Interviewer: The target is a cupin from Pseudomonadota, possibly a single domain of it: MAQPKARPVDALLRRSDIDGLEPVRHVHQHNANAIRLTRSLSNLTGLETLGVHLVTLTQGHFSTEYHRHHEDEEFIYILSGCGLARIGEHQHDVAPGDFMGFNTRSEAHSLYNPNPEDLIYLMGGTRCAIDICDYPDLDLRQFRVHGDRTAVQRKYLTGANPLTDRADPIPEFEQKPNE

The starting binder is a nanobody, numbered sequentially along its chain: EVQLQASGGGLVQAGGSLRLSCAASGRIPWSSIMAWFRQAPGKEREFVTAIMWGFGITSYTDSVKGRFTISRDNAKNTVYLEMNSLKPEDTAVYYCATGRLSGSPDPSNPDNYDYWGQGTQVTVSS

Backbone model:
């Protein structure tokens, strides 16, 4: 018997259909104050290698624990409301129309809504089969292998590079001019 | 493993001012919350004010709003409490405390704080 085939899905979601979705409340496994109200757009349109979500953060909540990915790339586009982004050792005010992109060498990041108005953003990223996610404030490294999540404290690892808020500097040979 | 040393207390007349300091023994992590609590004789320890170490966002109990100001100095790993317009009702031992924001978000709940200083006495005479 062949593997189950993906069901046909509509490629277009109308705003009215999205607004009618019941958001899923998600509490981050490593931060009880990271609480998102999430509508998955990628699952409804059948995207397999990209995750794309419409997210609402209510007052006093983080998007995630402060983290970085070694394999997955992420983006955030602010749709409404204002908040604070922590990117490495710096904080940034964010407002509608702002875009943040995080590649595999980007500093750790998180988003926080201190304001009474909801912070609403589109977020997305790749869904690599294998990824490593570092949580620098917790000194924790998490491994995701085909959906299986395990984690270890940094003190039990050996290696050349310590866990940091920043990615390692890009080697000079990788800093070629754009052509 | 963080040690907190509170200082700056004393005797002051009503309407006066004091500045309390709370120095940490090492680097305070970015995701920390720092708070002041106080305890008057025969009463439970009560929340006064807190600051999110990284973002600098503050909160205050109602009875001190407009009179007390919390601030921090990242380079010195120190939190300050500027107390103005002091009242006899402010008489208490003032404690500083620290905990992590990755837990419960309620700054007024003392159970959210892992490390406590020994306290400094503030006495406001009428």
């Amino acid at each position: 018997m062949a593997q189950p085939k993906a069901r046909p899905v509509d490629a277009l979601l109308r705003r009215s259909d999205i607004d009618g979705l019941e958001p899923v409340r998600h509490v981050h496994q490593h931060n009880a104050n990271a609480i998102r109200l999430t509508r998955s757009l990628s699952n409804l349109t059948g995207l397999e290698t990209l995750g794309v979500h419409l997210v609402t953060l209510t007052q006093g909540h983080f998007s995630t624990e402060y983290h970085r990915h070694h394999e997955d790339e992420e983006f955030i586009y602010i749709l409404s409301g204002c908040g604070l982004a922590r990117i490495g050792e710096h904080q940034h005010d964010v407002a509608p129309g702002d875009f943040m992109g995080f590649n595999t060498r980007s500093e750790a990041h998180s988003l926080y809504n201190p304001n009474p108005e909801d912070l609403i953003y589109l977020m997305g990223g790749t869904r690599c089969a294998i990824d490593i996610c570092d949580y620098p404030d917790l000194d924790l490294r998490q491994f995701r292998v085909h959906g299986d999540r395990t984690a270890v404290q940094r003190k039990y690892l050996t290696g050349a590079n310590p866990l940091t808020d920043r990615a390692d500097p890009i080697p000079e040979f990788e800093q070629k001019p754009n052509e | 493993e963080v040690q907190l040393q509170a200082s700056g207390g004393g005797l002051v007349q009503a309407g006066g001012s004091l500045r309390l300091s709370c120095a940490a023994s090492g680097r305070i992590p970015w995701s920390s919350i720092m708070a002041w609590f106080r305890q008057a004789p025969g009463k439970e320890r009560e929340f006064v004010t807190a600051i999110m170490w990284g973002f600098g966002i503050t909160s205050y109990t109602d009875s001190v709003k407009g009179r007390f100001t919390i601030s921090r100095d990242n380079a010195k790993n120190t939190v300050y409490l500027e107390m103005n317009s002091l009242k006899p009702e402010d008489t208490a031992v003032y404690y500083c405390a620290t905990g992590r924001l990755s837990g419960s978000p309620d700054p007024s709940n003392p159970d959210n704080y892992d490390y406590w200083g020994q306290g400094t006495q503030v006495t406001v005479s009428s």

Where do they meet?

Designer: On target strands carrying F62, L84, R86, Q91 and Y112, nearby loops including H30 to N33 and P114, and a helical stretch around D137. The nanobody's CDR2 lies against the strands, CDR1 reaches R86 and D137, and CDR3 touches N31 to N33. Every structure and binding effect here is inferred by computation, not observed.

Interviewer: Sort I57V into one of three bins: stronger binder, weaker binder, or no change.

Designer: Stronger binder, by prediction. In CDR2, isoleucine touches target Y112 and P114. Valine, one carbon shorter, keeps only P114, while binder F55 gains target A85. The trim may let that ring settle better. This variant becomes the parent, the design that further substitutions build on.

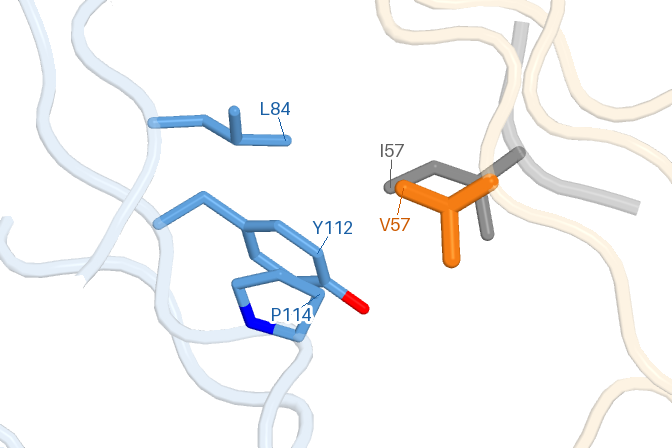
I57V beside target L84, Y112 and P114, with the old side chain gray, the new one orange and target residues blue. Dashes in these pictures mark polar contacts in a single prediction; the text goes by what most predictions agree on, which may be fewer bonds.

Interviewer: Can you tell me whether S31T damages the interface?

Designer: Yes, binding likely suffers badly. This CDR1 serine hydrogen-bonds to target D137, and with threonine no reliable pose emerges. The hydroxyl is still available, so the added methyl may be the trouble.

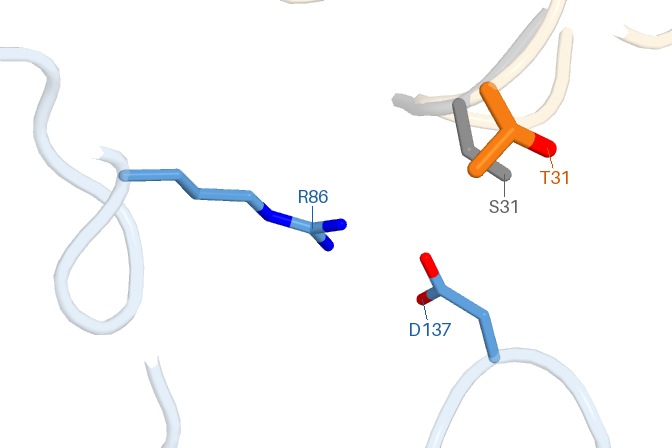
S31T with target R86 and D137.

Interviewer: How would binding shift if the binder took on M52L?

Designer: It would likely weaken. In CDR2, methionine lies against target F62 and Y112, but leucine reaches only Y112. Binder R100 gains a salt bridge to target E65, while binder S31 loses its bond to D137 and S102 lets go of target N31 and A32. A slender, flexible chain seems to suit this aromatic pair better.

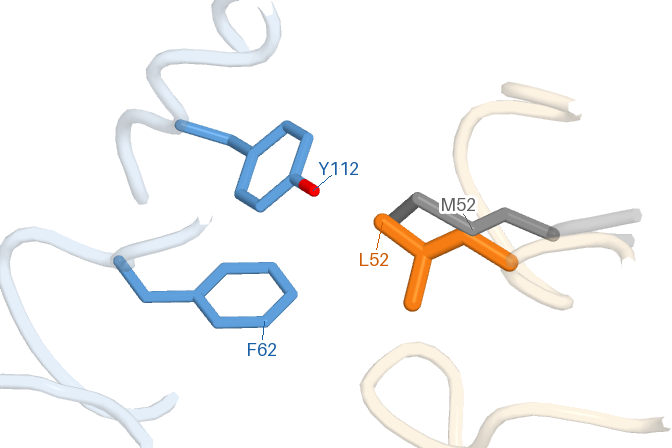
M52L with target F62 and Y112.

Interviewer: Which bin does M52W fall into?

Designer: Much weaker binder, as predicted. Methionine's fit against target F62 and Y112 gives way to an uncertain placement of the whole nanobody. The rigid indole is probably too bulky there.

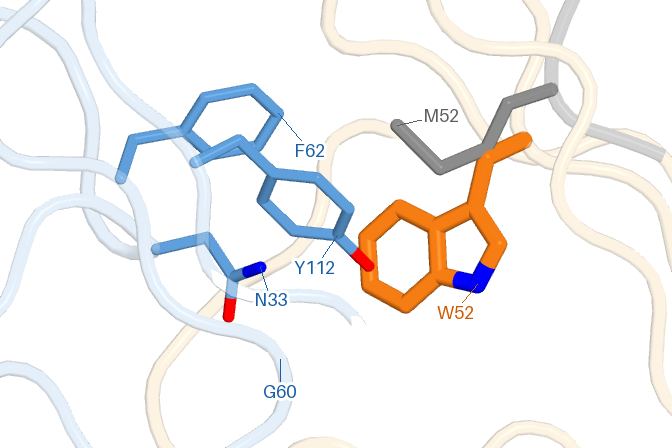
M52W with target N33, G60, F62 and Y112.

Interviewer: Does F55L harm the interface?

Designer: Yes, binding is expected to suffer heavily. This CDR2 phenylalanine spreads over target F62, L84, A85, R86, Q91 and Y112, and leucine yields no dependable complex. Hydrophobicity alone apparently cannot replace a broad, flat ring.

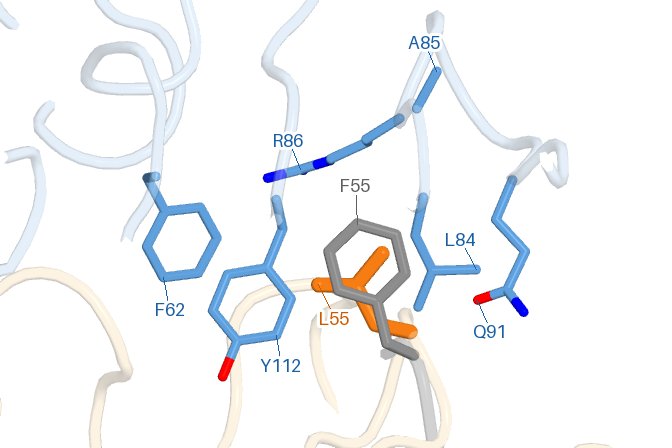
F55L with target F62, L84, A85, R86, Q91 and Y112.

Interviewer: What would S31T+I33L do to binding?

Designer: It would probably weaken sharply. Binder position 31 trades its hydrogen bond to target D137 for contact with F62. Position 33, also in CDR1, has no lasting target contact with either side chain. Threonine alone is enough for a large predicted loss, and leucine does not rescue it.

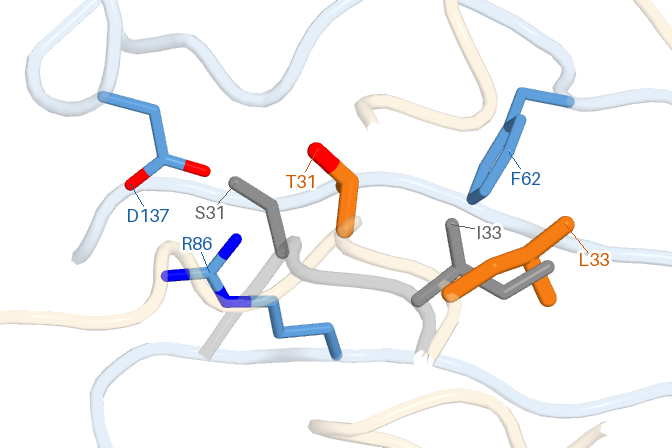
S31T+I33L with target F62, R86 and D137.

Interviewer: Stronger, weaker or unchanged with G54Q?

Designer: Far weaker, by prediction. The CDR2 glycine only grazes target Q91, yet glutamine leaves the docking unresolved. The loop may need glycine's backbone freedom, or lack room for a side chain.

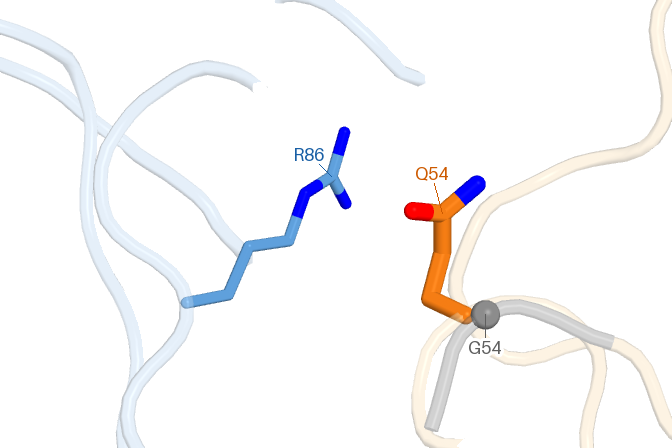
G54Q with target R86.

Interviewer: Would S31V damage the interface?

Designer: Yes, likely severely. Valine cannot make serine's hydrogen bond to target D137, and no convincing pose remains. Like threonine, it branches right beside the backbone, which may crowd this spot.

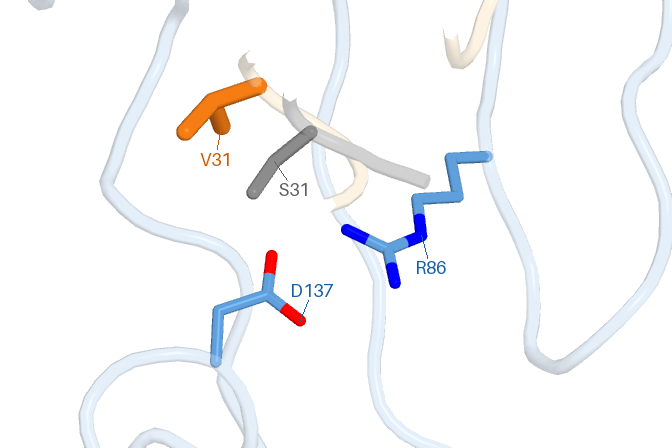
S31V with target R86 and D137.

Interviewer: How would binding respond to P29L+I33L?

Designer: It would probably strengthen. In CDR1, P29 has no persistent target contact, whereas L29 rests against target D137; position 33 still has none. The pose shifts: binder S31 swaps its D137 bond for contact with target F62, R100 forms a salt bridge with E65, and P105 meets G60, while S102 releases target N31 and A32. Removing proline may free the loop, but neither substitution is tested alone, so the credit belongs to the pair. This is the new parent.

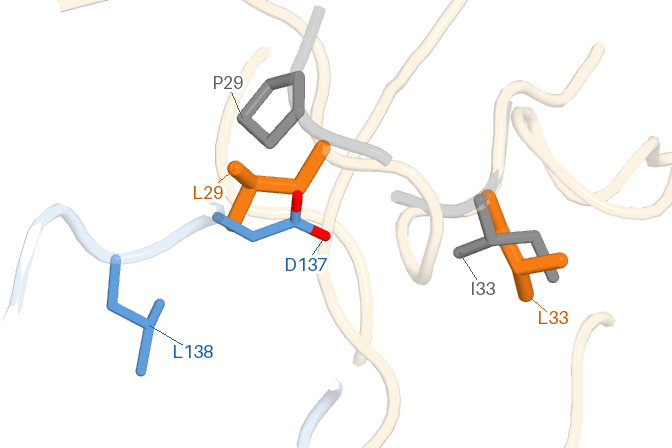
P29L+I33L with target D137 and L138, the old binder laid onto the new pose.

Interviewer: On this parent, where would you sort S31T?

Designer: Among the much weaker binders, as computed. Serine and threonine both touch target F62, so the contacts don't explain it. With no D137 bond left to lose, the result suggests that shape matters at binder position 31.

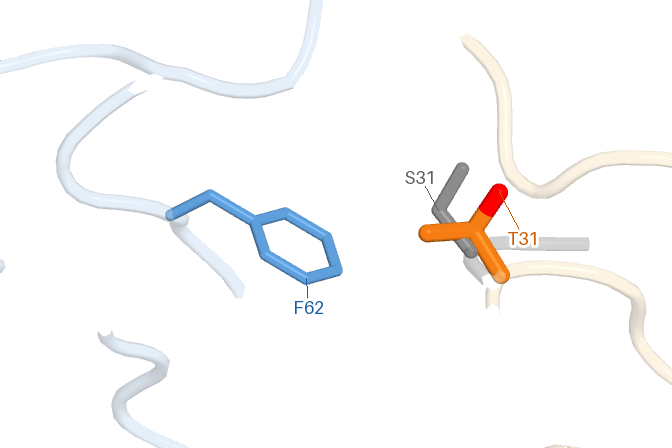
S31T with target F62.

Interviewer: Does N112D hurt the interface?

Designer: No, it likely benefits binding. Neither asparagine nor aspartate at this CDR3 position holds a contact with the target, and binder P105 loses one with target H61, so the gain has no evident contact behind it. The negative charge might influence the loop's shape. This variant takes over as parent.

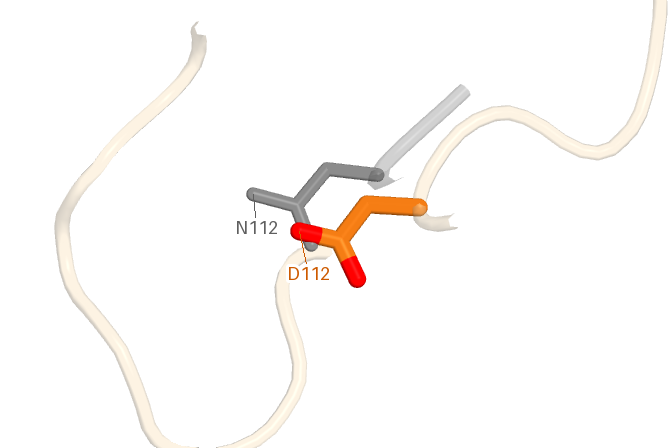
N112D, with no target residue close enough to be drawn.

Interviewer: How would binding change with F55S?

Designer: It would likely weaken. The ring's wide contact, from target F62 across to Y112, is replaced by a hydrogen bond from the binder's backbone to Q91. Binder W30 picks up target F62, and P105 loses G60. That seems too little to make up for the uncovered surface.

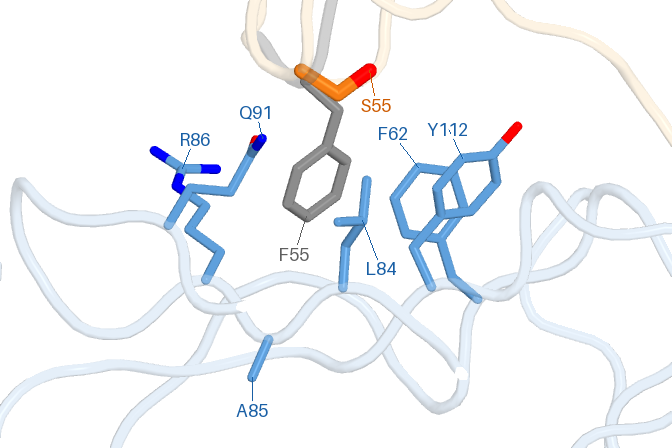
F55S with target F62, L84, A85, R86, Q91 and Y112.

Interviewer: And the bin for G54S?

Designer: Much weaker binder, in the prediction. Glycine just brushes target Q91, and with serine the complex cannot be placed with confidence. Since a small side chain fares as badly as glutamine, I infer that this position needs glycine itself.

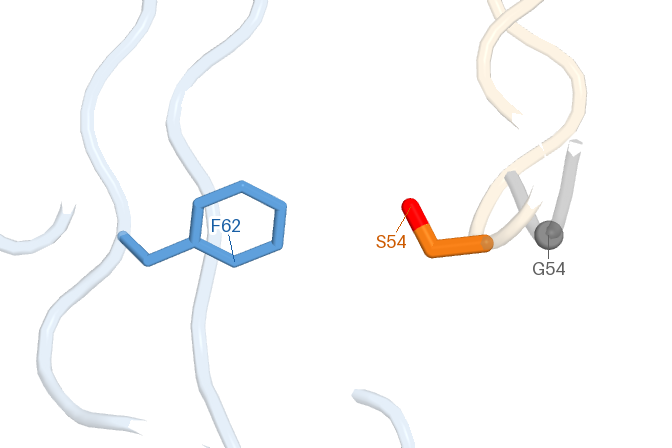
G54S with target F62.

Interviewer: Can you say whether W30D damages the interface?

Designer: Yes, a large loss is expected. The CDR1 tryptophan lies against target R86, and aspartate gives no trustworthy pose. A carboxylate could in principle pair with arginine, but the broad aromatic face appears to matter more.

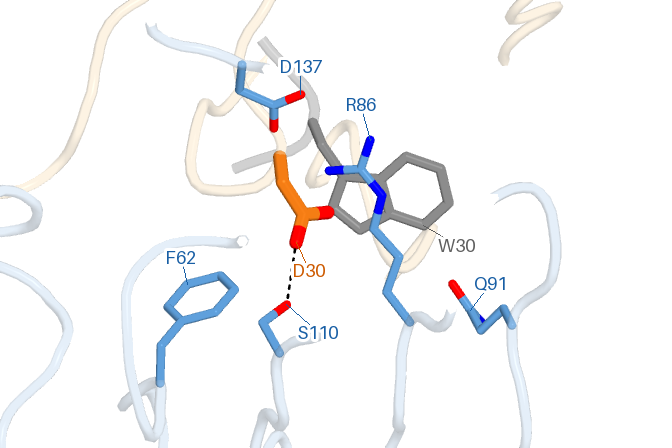
W30D with target F62, R86, Q91, S110 and D137.

Interviewer: Which way would R100Y move binding?

Designer: It would probably weaken. This CDR3 arginine makes a salt bridge with target E65 and a hydrogen bond to the backbone of target H30. Tyrosine hydrogen-bonds to E65 and touches L138, but gives up the charge pairing and the backbone bond, which are presumably worth more.

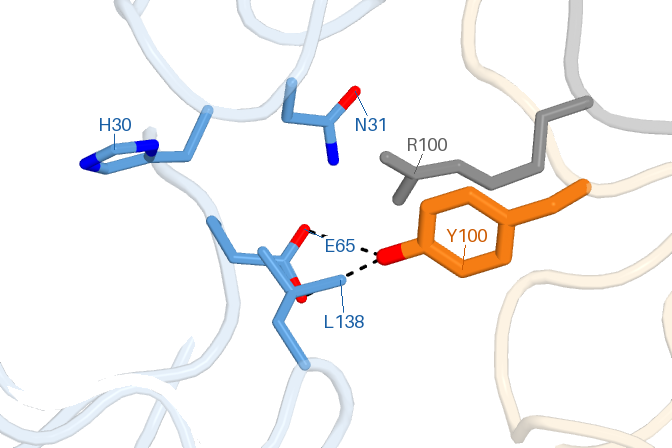
R100Y with target H30, N31, E65 and L138.

Interviewer: How would you classify V57W?

Designer: As a far weaker binder, by prediction. Valine sits against target P114, while tryptophan, for all its size, hardly reaches it. With valine also ahead of isoleucine, this position seems to prefer a compact side chain.

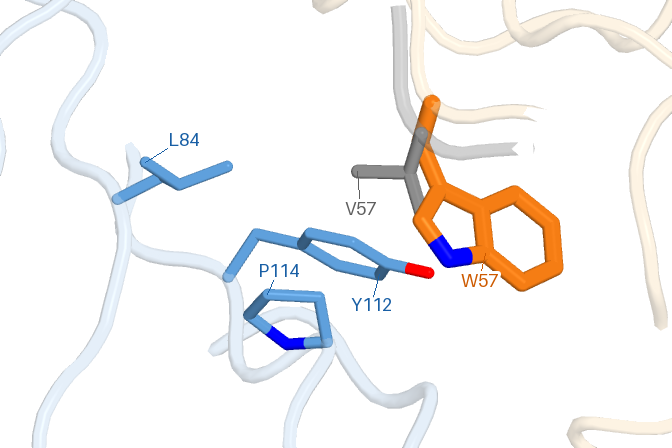
V57W with target L84, Y112 and P114.

Interviewer: Is F55I harmful to the interface?

Designer: Yes, binding likely suffers greatly. Isoleucine keeps target F62, L84 and Y112 but misses A85, R86 and Q91. Binder W30 gains target F62, and V57 loses P114. All the replacements suggest that the ring is needed, though the contacts don't explain why serine costs less than isoleucine.

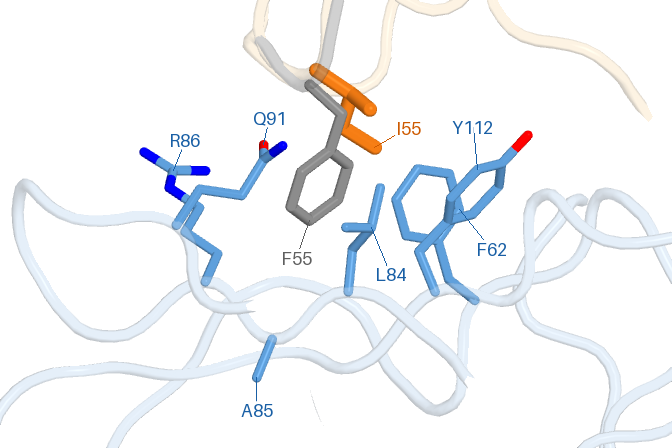
F55I with target F62, L84, A85, R86, Q91 and Y112.

Interviewer: Which design comes out best overall?

Designer: The one carrying P29L+I33L+I57V+N112D. It is predicted to bind far better than the starting nanobody, with a confidently modelled interface.

Its sequence is: EVQLQASGGGLVQAGGSLRLSCAASGRILWSSLMAWFRQAPGKEREFVTAIMWGFGVTSYTDSVKGRFTISRDNAKNTVYLEMNSLKPEDTAVYYCATGRLSGSPDPSNPDDYDYWGQGTQVTVSS

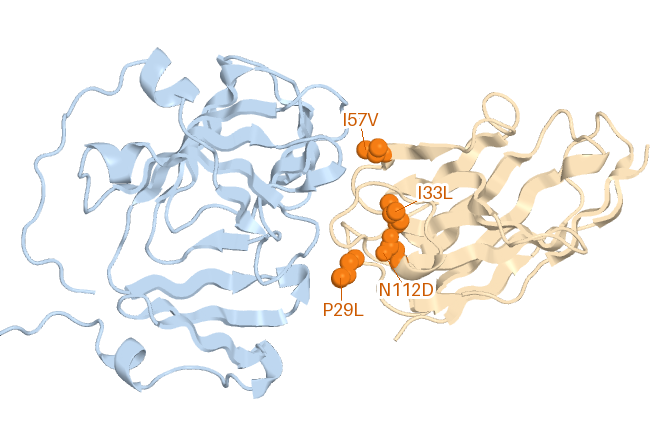
The whole final complex, with the target pale blue, the binder pale orange and the side chains that differ from the start as orange spheres.

Interviewer: So what does this target want from a binder?

Designer: The predictions favor an aromatic core: phenylalanine at binder position 55 over the target patch of F62, L84 and Y112, tryptophan at 30 against target R86, and flexible methionine at 52 against F62 and Y112. Around it they favor small residues, with serine at 31, glycine at 54 and valine at 57 beside target P114. Arginine at 100 supplies the charge partner for target E65. Leucines at 29 and 33 are favored as a pair, and aspartate at 112 for reasons the contacts leave open.

They argue against branching at binder positions 31 and 52, added bulk at 52, 54 and 57, and giving up the rings at 30 and 55 or the positive charge at 100. Even substitutions that look conservative, such as serine to threonine, can carry a large predicted cost on this surface.